# Mutating a minibinder against a response regulatory domain

The surface covered by this 92-residue minibinder lies on a response regulatory domain-containing protein. It is mostly helical, offering leucine, phenylalanine and proline side chains alongside charged and polar ones, with a few more residues supplied by loops. All structures and outcomes described here are computed predictions, plausible but untested by experiment.

Target sequence: MKSVLLIEDDKLISSLVRFRLNKEGYHVTTVEDGIQGLDAIENGHHDLIITDVMIPYKNGIEIINHSKKINPKIPVIVLSSLGEEEATVIKAFEMGASDFIPKPFNPNELSVRVNRLLRH

Starting binder sequence: SLAELVERLIAVLEKYPHETEKLAEAFAGVVVSQADPEESEENIRDQERLRQAIRSLDAAVIYEILAKYVDEEGENVAANLVDIVVEEEENQ

In silico complex, binder last:
Amino acid sequence: MKSVLLIEDDKLISSLVRFRLNKEGYHVTTVEDGIQGLDAIENGHHDLIITDVMIPYKNGIEIINHSKKINPKIPVIVLSSLGEEEATVIKAFEMGASDFIPKPFNPNELSVRVNRLLRH
Amino acid sequence: SLAELVERLIAVLEKYPHETEKLAEAFAGVVVSQADPEESEENIRDQERLRQAIRSLDAAVIYEILAKYVDEEGENVAANLVDIVVEEEENQ
Repeated sequence: MKSVLLIEDDKLISSLVRFRLNKEGYHVTTVEDGIQGLDAIENGHHDLIITDVMIPYKNGIEIINHSKKINPKIPVIVLSSLGEEEATVIKAFEMGASDFIPKPFNPNELSVRVNRLLRH
Repeated sequence: SLAELVERLIAVLEKYPHETEKLAEAFAGVVVSQADPEESEENIRDQERLRQAIRSLDAAVIYEILAKYVDEEGENVAANLVDIVVEEEENQ
């Protein structure tokens, strides 16, 4: 069973993502801030990371940087809001983000991108 | 029950009308997660019909769309989404 780490402080988004990915057979671990996110990356084993760019305490750029230090090949999907600065999204890709999905997003669109990065 | 969910959704939207767009998008998300991907054009129309029904407090259309797509698991998720919004409002 593939494991997904979701770093997202919006409980509606995390509930929908968990619902959709659980239906695909993924195990989803959810944390609500960047400190918990960094801790989960260090102390857990995940096959893919989904992170919001704007999360409390640490931003998604820091999540990408840290996750790539631990596992350079781990796929990281970034969630970005409408109105998010384009430079920040570009920076995420420069730091090694695998994909990005603008909010609001379709849960099926997310699952397709997760499947692709995990070979399904 | 689904009828109870729709009644609760309407009550919450009447109490917190500023949450309407948030709940409209969240319920559309539940529908799309349970929809048959082979029927994407109809699913897109029904998602928009659901959003508009939520904006207009049209309980009959909300019930129609949810009954078409949502099973017991999806109903429980949707009820939890309503609970999340209520908790956020009551903690503010």

The binder meets this surface with helices 2 and 5. Its Lys22, Leu81, Ile84 and Val85 gather around target Leu12, while its Ser33, Gln34, Glu73 and Val77 surround target Phe19. Each trial mutates the template, meaning the best design so far, and is judged against it.

## p.Val77His

Is p.Val77His a gain or a loss for binding, in your view? Seemingly a loss, by prediction.

Val77, on binder helix 5, rests against target Phe19. With histidine there, the binder cannot be placed reliably, so its new contacts are unknown. A polar ring may suit the phenylalanine less well than an aliphatic side chain does. The template keeps valine.

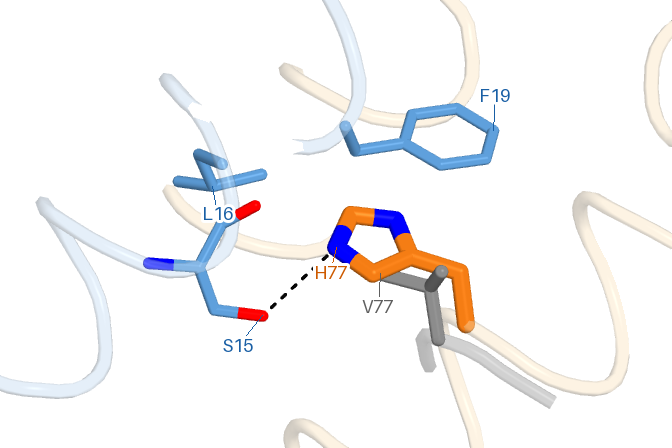
Binder mutation p.Val77His, with the old side chain gray, the new one orange, and target Ser15, Leu16 and Phe19 blue. These views use one predicted model apiece and draw its polar contacts as dashes; the text counts only contacts that most of the models share.

## p.Ala26Leu

How does p.Ala26Leu look for binding? Poor; predicted binding deteriorates.

Ala26, on binder helix 2, only grazes target Leu16. Leucine could in principle enlarge that hydrophobic contact, but the variant has no dependable position on the target. There may be too little room for the longer side chain, and alanine stays.

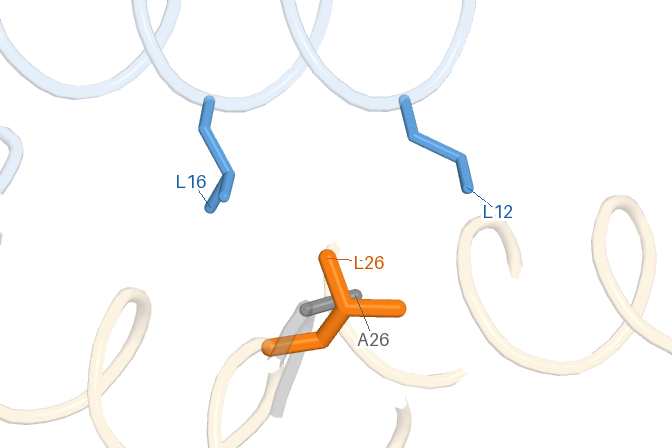
Binder mutation p.Ala26Leu beside target Leu12 and Leu16.

## p.Leu81Glu and p.Ile84Gln

Do p.Leu81Glu and p.Ile84Gln together impair binding? Yes, modelled binding is severely impaired.

On binder helix 5, Leu81 touches target Leu12, and Ile84 touches both Lys11 and Leu12. The variant's contacts are uncertain. Polar replacements probably strip the hydrophobic cover from Leu12, though this trial cannot divide the blame between them. Neither is kept.

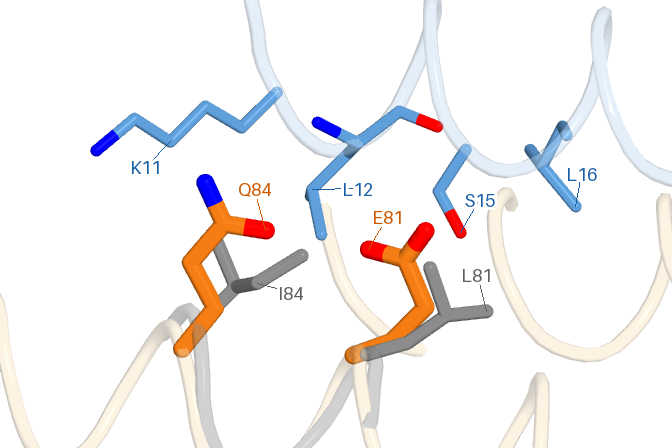
The p.Leu81Glu and p.Ile84Gln variant laid onto the template's pose, with target Lys11, Leu12, Ser15 and Leu16.

## p.Ser33Glu

Would you call p.Ser33Glu a gain or a loss for binding? The prediction is a loss.

Ser33, on binder helix 2, lies against target Phe19 and Arg20. Glutamate might seem a natural partner for the arginine, yet no trustworthy arrangement emerges. Burying a charge beside the aromatic ring may cost more than any pairing repays. The template is unchanged.

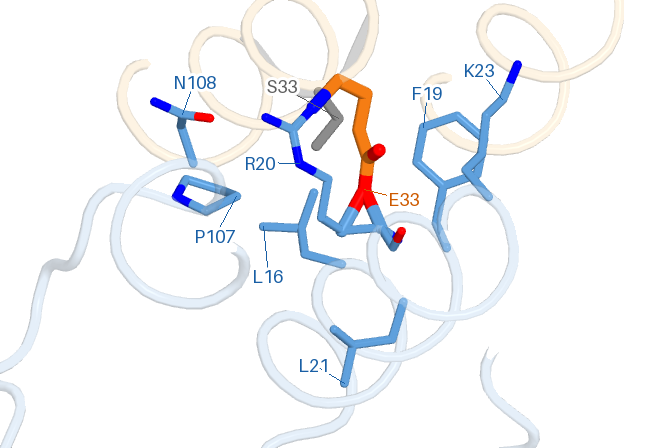
Binder mutation p.Ser33Glu among target residues including Leu16, Phe19, Arg20 and Lys23.

## p.Ile84Leu

What is the outlook for binding with p.Ile84Leu? Poor; binding is expected to weaken.

Leucine is as large and about as hydrophobic as isoleucine, but branches farther from the backbone. Binder Ile84 fits against target Lys11 and Leu12, whereas the leucine variant leaves the complex unresolved. This suggests that shape matters here, and isoleucine remains.

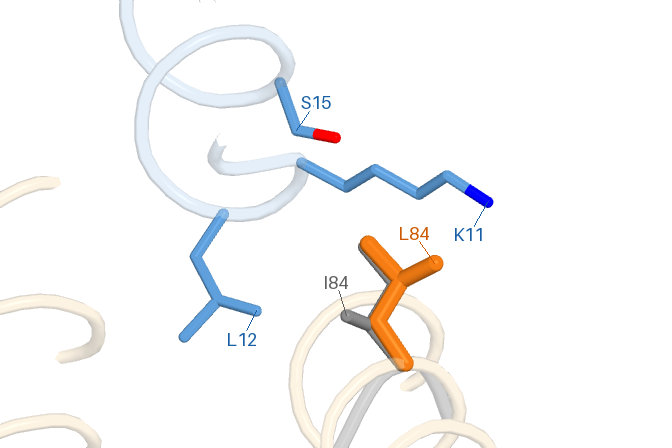
Binder mutation p.Ile84Leu with target Lys11, Leu12 and Ser15.

## p.Gln34Phe and p.Val77Tyr

Does combining p.Gln34Phe with p.Val77Tyr impair binding? Yes, predicted binding is much worse.

Binder Gln34 and Val77 approach target Phe19 from helices 2 and 5 respectively. Aromatic rings can stack favorably, but this variant finds no convincing fit. The added bulk may crowd Phe19, with either mutation or both responsible. The pair is dropped.

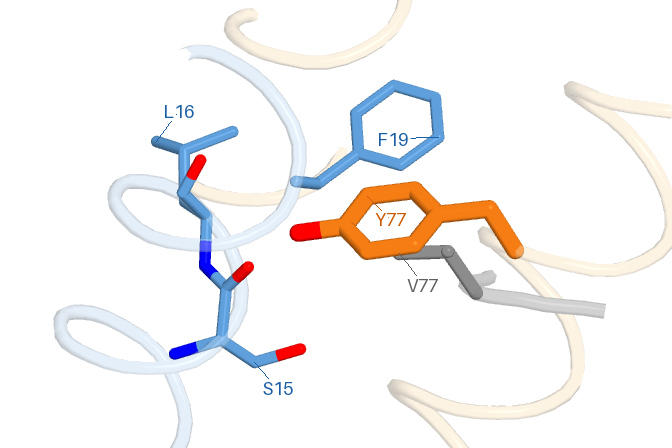
Binder mutation p.Val77Tyr with target Ser15, Leu16 and Phe19.

## p.Ile84Asp

In your view, does binding gain or lose from p.Ile84Asp? It is predicted to lose heavily.

Binder Ile84 offers a hydrocarbon surface to target Lys11 and Leu12. Aspartate could attract the lysine's charged tip, but no reliable complex supports that idea. More likely the position needs to cover the lysine's nonpolar stem and the leucine, which a short acid does badly. Isoleucine is retained.

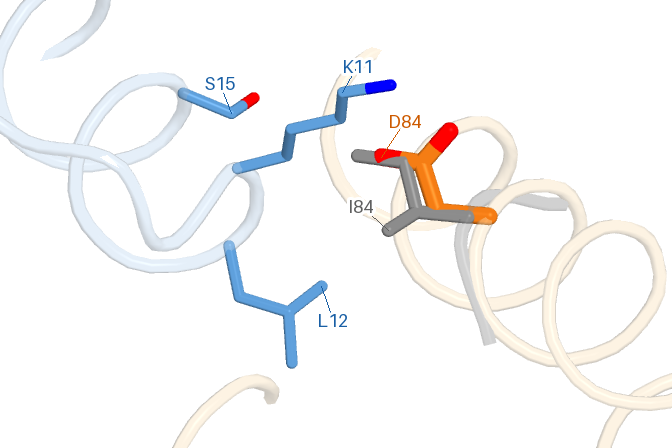
The p.Ile84Asp variant laid onto the template's pose, with target Lys11, Leu12 and Ser15.

## p.Lys22Ala and p.Glu73Lys

How do p.Lys22Ala and p.Glu73Lys look for binding? Unremarkable, with computed binding about the same.

The binder, however, sits differently. In the template, Lys22 on helix 2 contacts target Leu12, and Glu73 on helix 5 contacts target Phe19. Now Ala22 brushes Phe19, while Lys73 lies against Leu12 and forms a salt bridge with target Asp10. The new contacts may offset those given up. Neither mutation is carried forward.

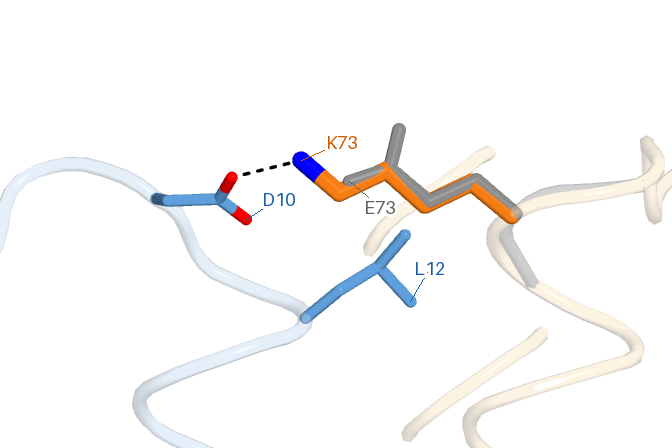
Binder mutation p.Glu73Lys, with the old binder laid onto the new pose, near target Asp10 and Leu12.

## p.Glu73Phe

Does p.Glu73Phe impair binding to the target? Yes, the prediction is a large impairment.

Binder Glu73 leans on target Phe19, so another ring might look attractive, but the variant's placement is uncertain. The contacts do not explain the size of the loss; perhaps this position prefers a flexible, polar side chain. Glutamate stays.

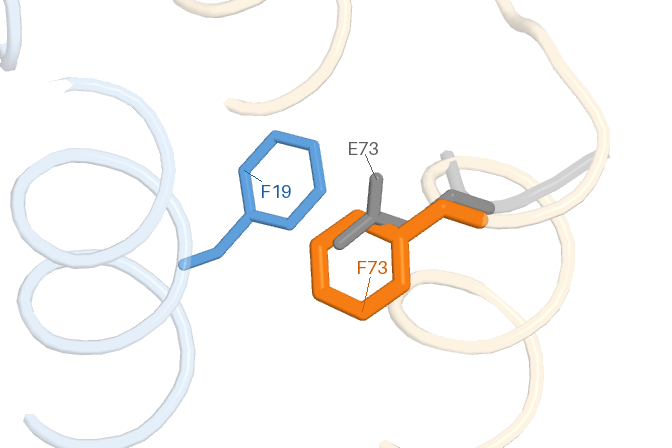
Binder mutation p.Glu73Phe beside target Phe19.

## p.Val77Leu and p.Ile84Glu

Is the pairing of p.Val77Leu and p.Ile84Glu a gain or a loss for binding? A large loss, as modelled.

Both sit on binder helix 5, where Val77 meets target Phe19 and Ile84 meets target Lys11 and Leu12. No new contacts can be assigned with confidence. Glutamate is the likelier culprit, given how aspartate fares at position 84, but the effects are not separated here. Both mutations are set aside.

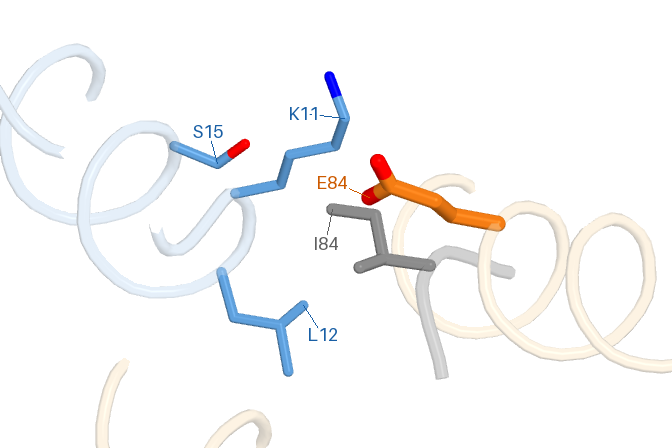
Binder mutation p.Ile84Glu with target Lys11, Leu12 and Ser15.

## p.Lys22Arg

How does p.Lys22Arg look for binding? Promising: predicted binding improves greatly.

Binder Arg22 preserves lysine's contact with target Leu12 and adds a salt bridge to Asp10, in a target loop. Farther along helix 2, binder Glu25 now meets target Pro104, and binder Ala26 settles against Leu12. Since the charge is unchanged, arginine's longer reach and broad guanidinium group probably make the difference, perhaps seating the helix better. This variant becomes the template.

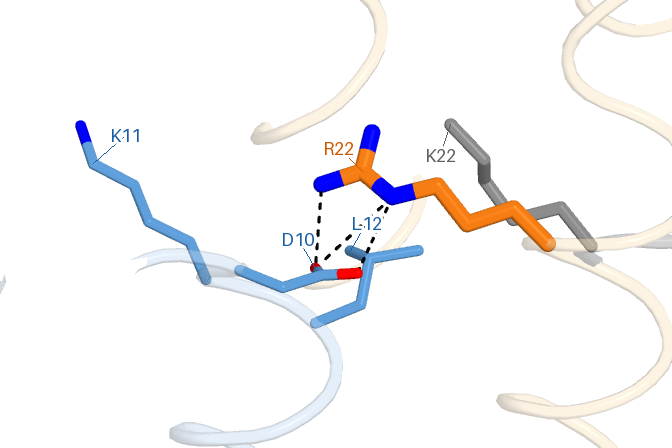
Binder mutation p.Lys22Arg with target Asp10, Lys11 and Leu12.

## p.Asp36Gly

Does p.Asp36Gly impair binding? No; computed binding is left about as it is.

Asp36, in a binder loop, has no lasting contact with the target. Glycine makes a backbone hydrogen bond to target Asn108, but a more flexible loop may cancel the benefit. The template keeps aspartate.

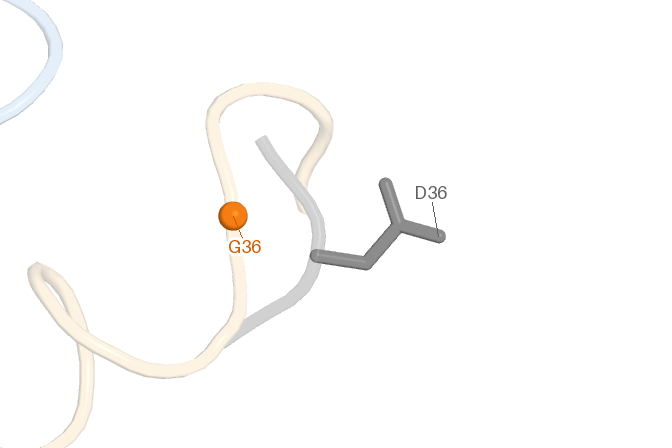
Binder mutation p.Asp36Gly, with no target residue near enough to be drawn.

## p.Gly74Val

Would you judge p.Gly74Val a gain or a loss for binding? A steep loss is predicted.

Gly74, on binder helix 5, just skims target Phe19. Valine does no more, and binder Gln34 loses its contact with that ring. A branched side chain where there was none may disturb how the binder's helices close around Phe19. Glycine is kept.

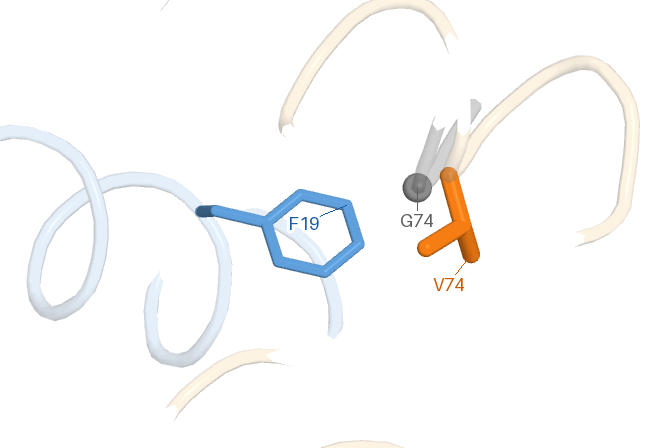
Binder mutation p.Gly74Val beside target Phe19.

## p.Glu25Asp and p.Ser33Ile

What is the outlook for binding with p.Glu25Asp and p.Ser33Ile? Promising: modelled binding improves.

Both lie on binder helix 2. In the current template Ser33 contacts only target Phe19, whereas Ile33 reaches Leu16, Phe19, Arg20, Lys23 and Pro107. The shorter Asp25 retains just a trace of the contact with target Pro104, and binder Val32 slips off Pro107. Isoleucine plausibly drives the gain by filling a hollow lined with nonpolar groups and the stems of basic residues, though neither mutation is tested alone. Both enter the template.

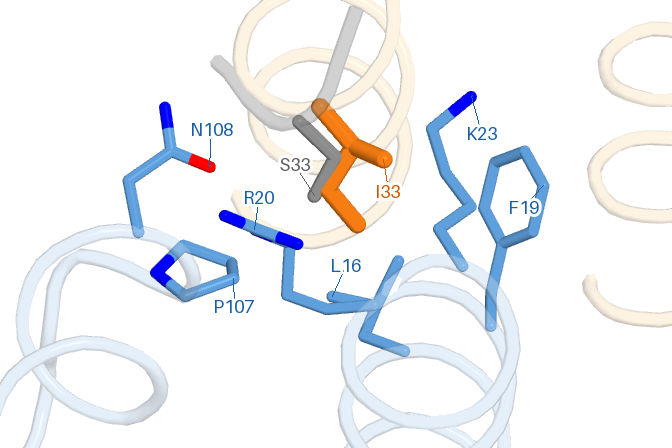
Binder mutation p.Ser33Ile among target Leu16, Phe19, Arg20, Lys23, Pro107 and Asn108.

## p.Asp36Gly alongside Asp25 and Ile33

Does p.Asp36Gly impair binding in this updated template? No; predicted binding is essentially unchanged.

Where binder Asp36 has no steady partner, glycine again forms a backbone hydrogen bond to target Asn108. Binder Glu39 also gains a hydrogen bond to target Asn106. Such bonds compete with water, which may explain why they add so little. The mutation is not adopted.

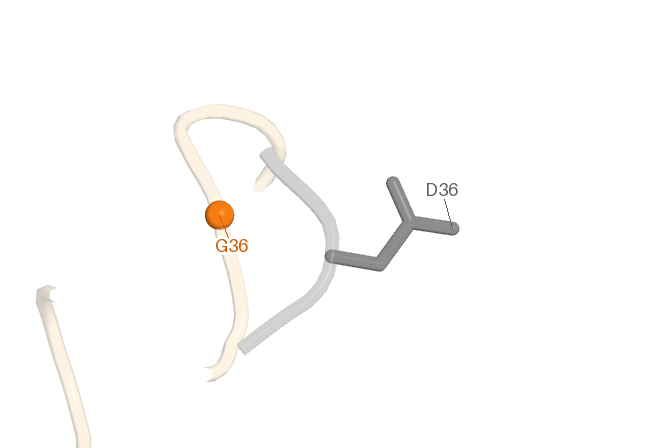
Binder mutation p.Asp36Gly, with no target residue within drawing range.

## p.Gly29Met and p.Val77Leu

Are p.Gly29Met and p.Val77Leu together a gain or a loss for binding? Seemingly neither; the prediction is a wash.

Gly29, on binder helix 2, scarcely reaches target Leu16 and Pro107, while methionine presses against both, plus Pro104 and Phe105. On helix 5, Leu77 keeps target Phe19 and adds Leu16. Binder Leu81 also gains Leu16, and binder Asn80 hydrogen-bonds to target Ser15. However, binder Ile33 loses Leu16 and Lys23, and binder Gln34 loses Phe19. The larger side chains appear to redistribute packing without improving it, and the template stands.

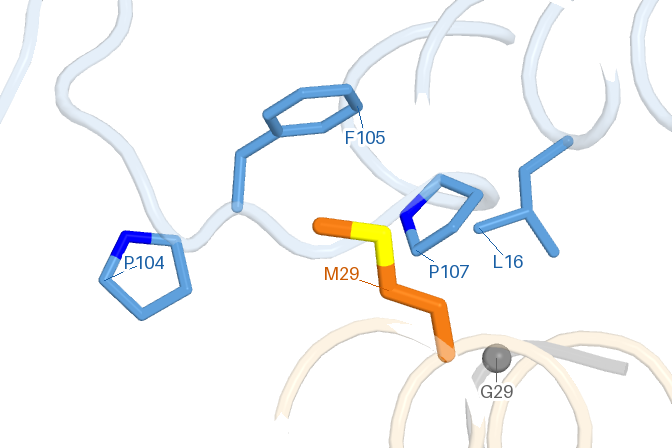
Binder mutation p.Gly29Met with target Leu16, Pro104, Phe105 and Pro107.

## The design with p.Lys22Arg, p.Glu25Asp and p.Ser33Ile

The best design of the series carries these three mutations. It is predicted to bind far better than the starting binder, and its interface is modelled with confidence.

Final binder sequence: SLAELVERLIAVLEKYPHETERLADAFAGVVVIQADPEESEENIRDQERLRQAIRSLDAAVIYEILAKYVDEEGENVAANLVDIVVEEEENQ

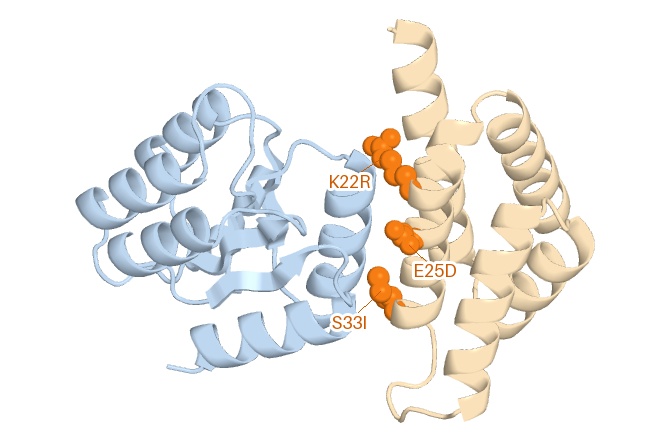
The whole final complex, with the target pale blue, the binder pale orange, and the side chains that differ from the start as orange spheres.

## What this target wants from a binder

The predictions favor well-fitted hydrophobic cover for target Leu12 and Phe19, together with a salt bridge to target Asp10. Arginine at binder position 22 supplies that bridge and is the only mutation to bring a gain on its own. It shares Leu12 with binder Ala26, Leu81, Ile84 and Val85. Position 84 does best with isoleucine, and even leucine falls short.

Around Phe19, the predictions favor a branched hydrophobic residue at binder position 33, although isoleucine is tested only alongside Asp25. Binder Gln34, Glu73 and Val77 complete this patch, and the backbone of Val32 hydrogen-bonds to target Asn108. Position 77 appears to want a modest aliphatic side chain, with leucine tolerated in the company of Met29.

The changes to avoid are acids at binder positions 33 and 84, polar replacement of Leu81 and Ile84 together, added bulk at Ala26 or Gly74, and new rings around target Phe19. Extra loop hydrogen bonds bring no clear predicted benefit, and neither does new packing that comes at the expense of existing contacts.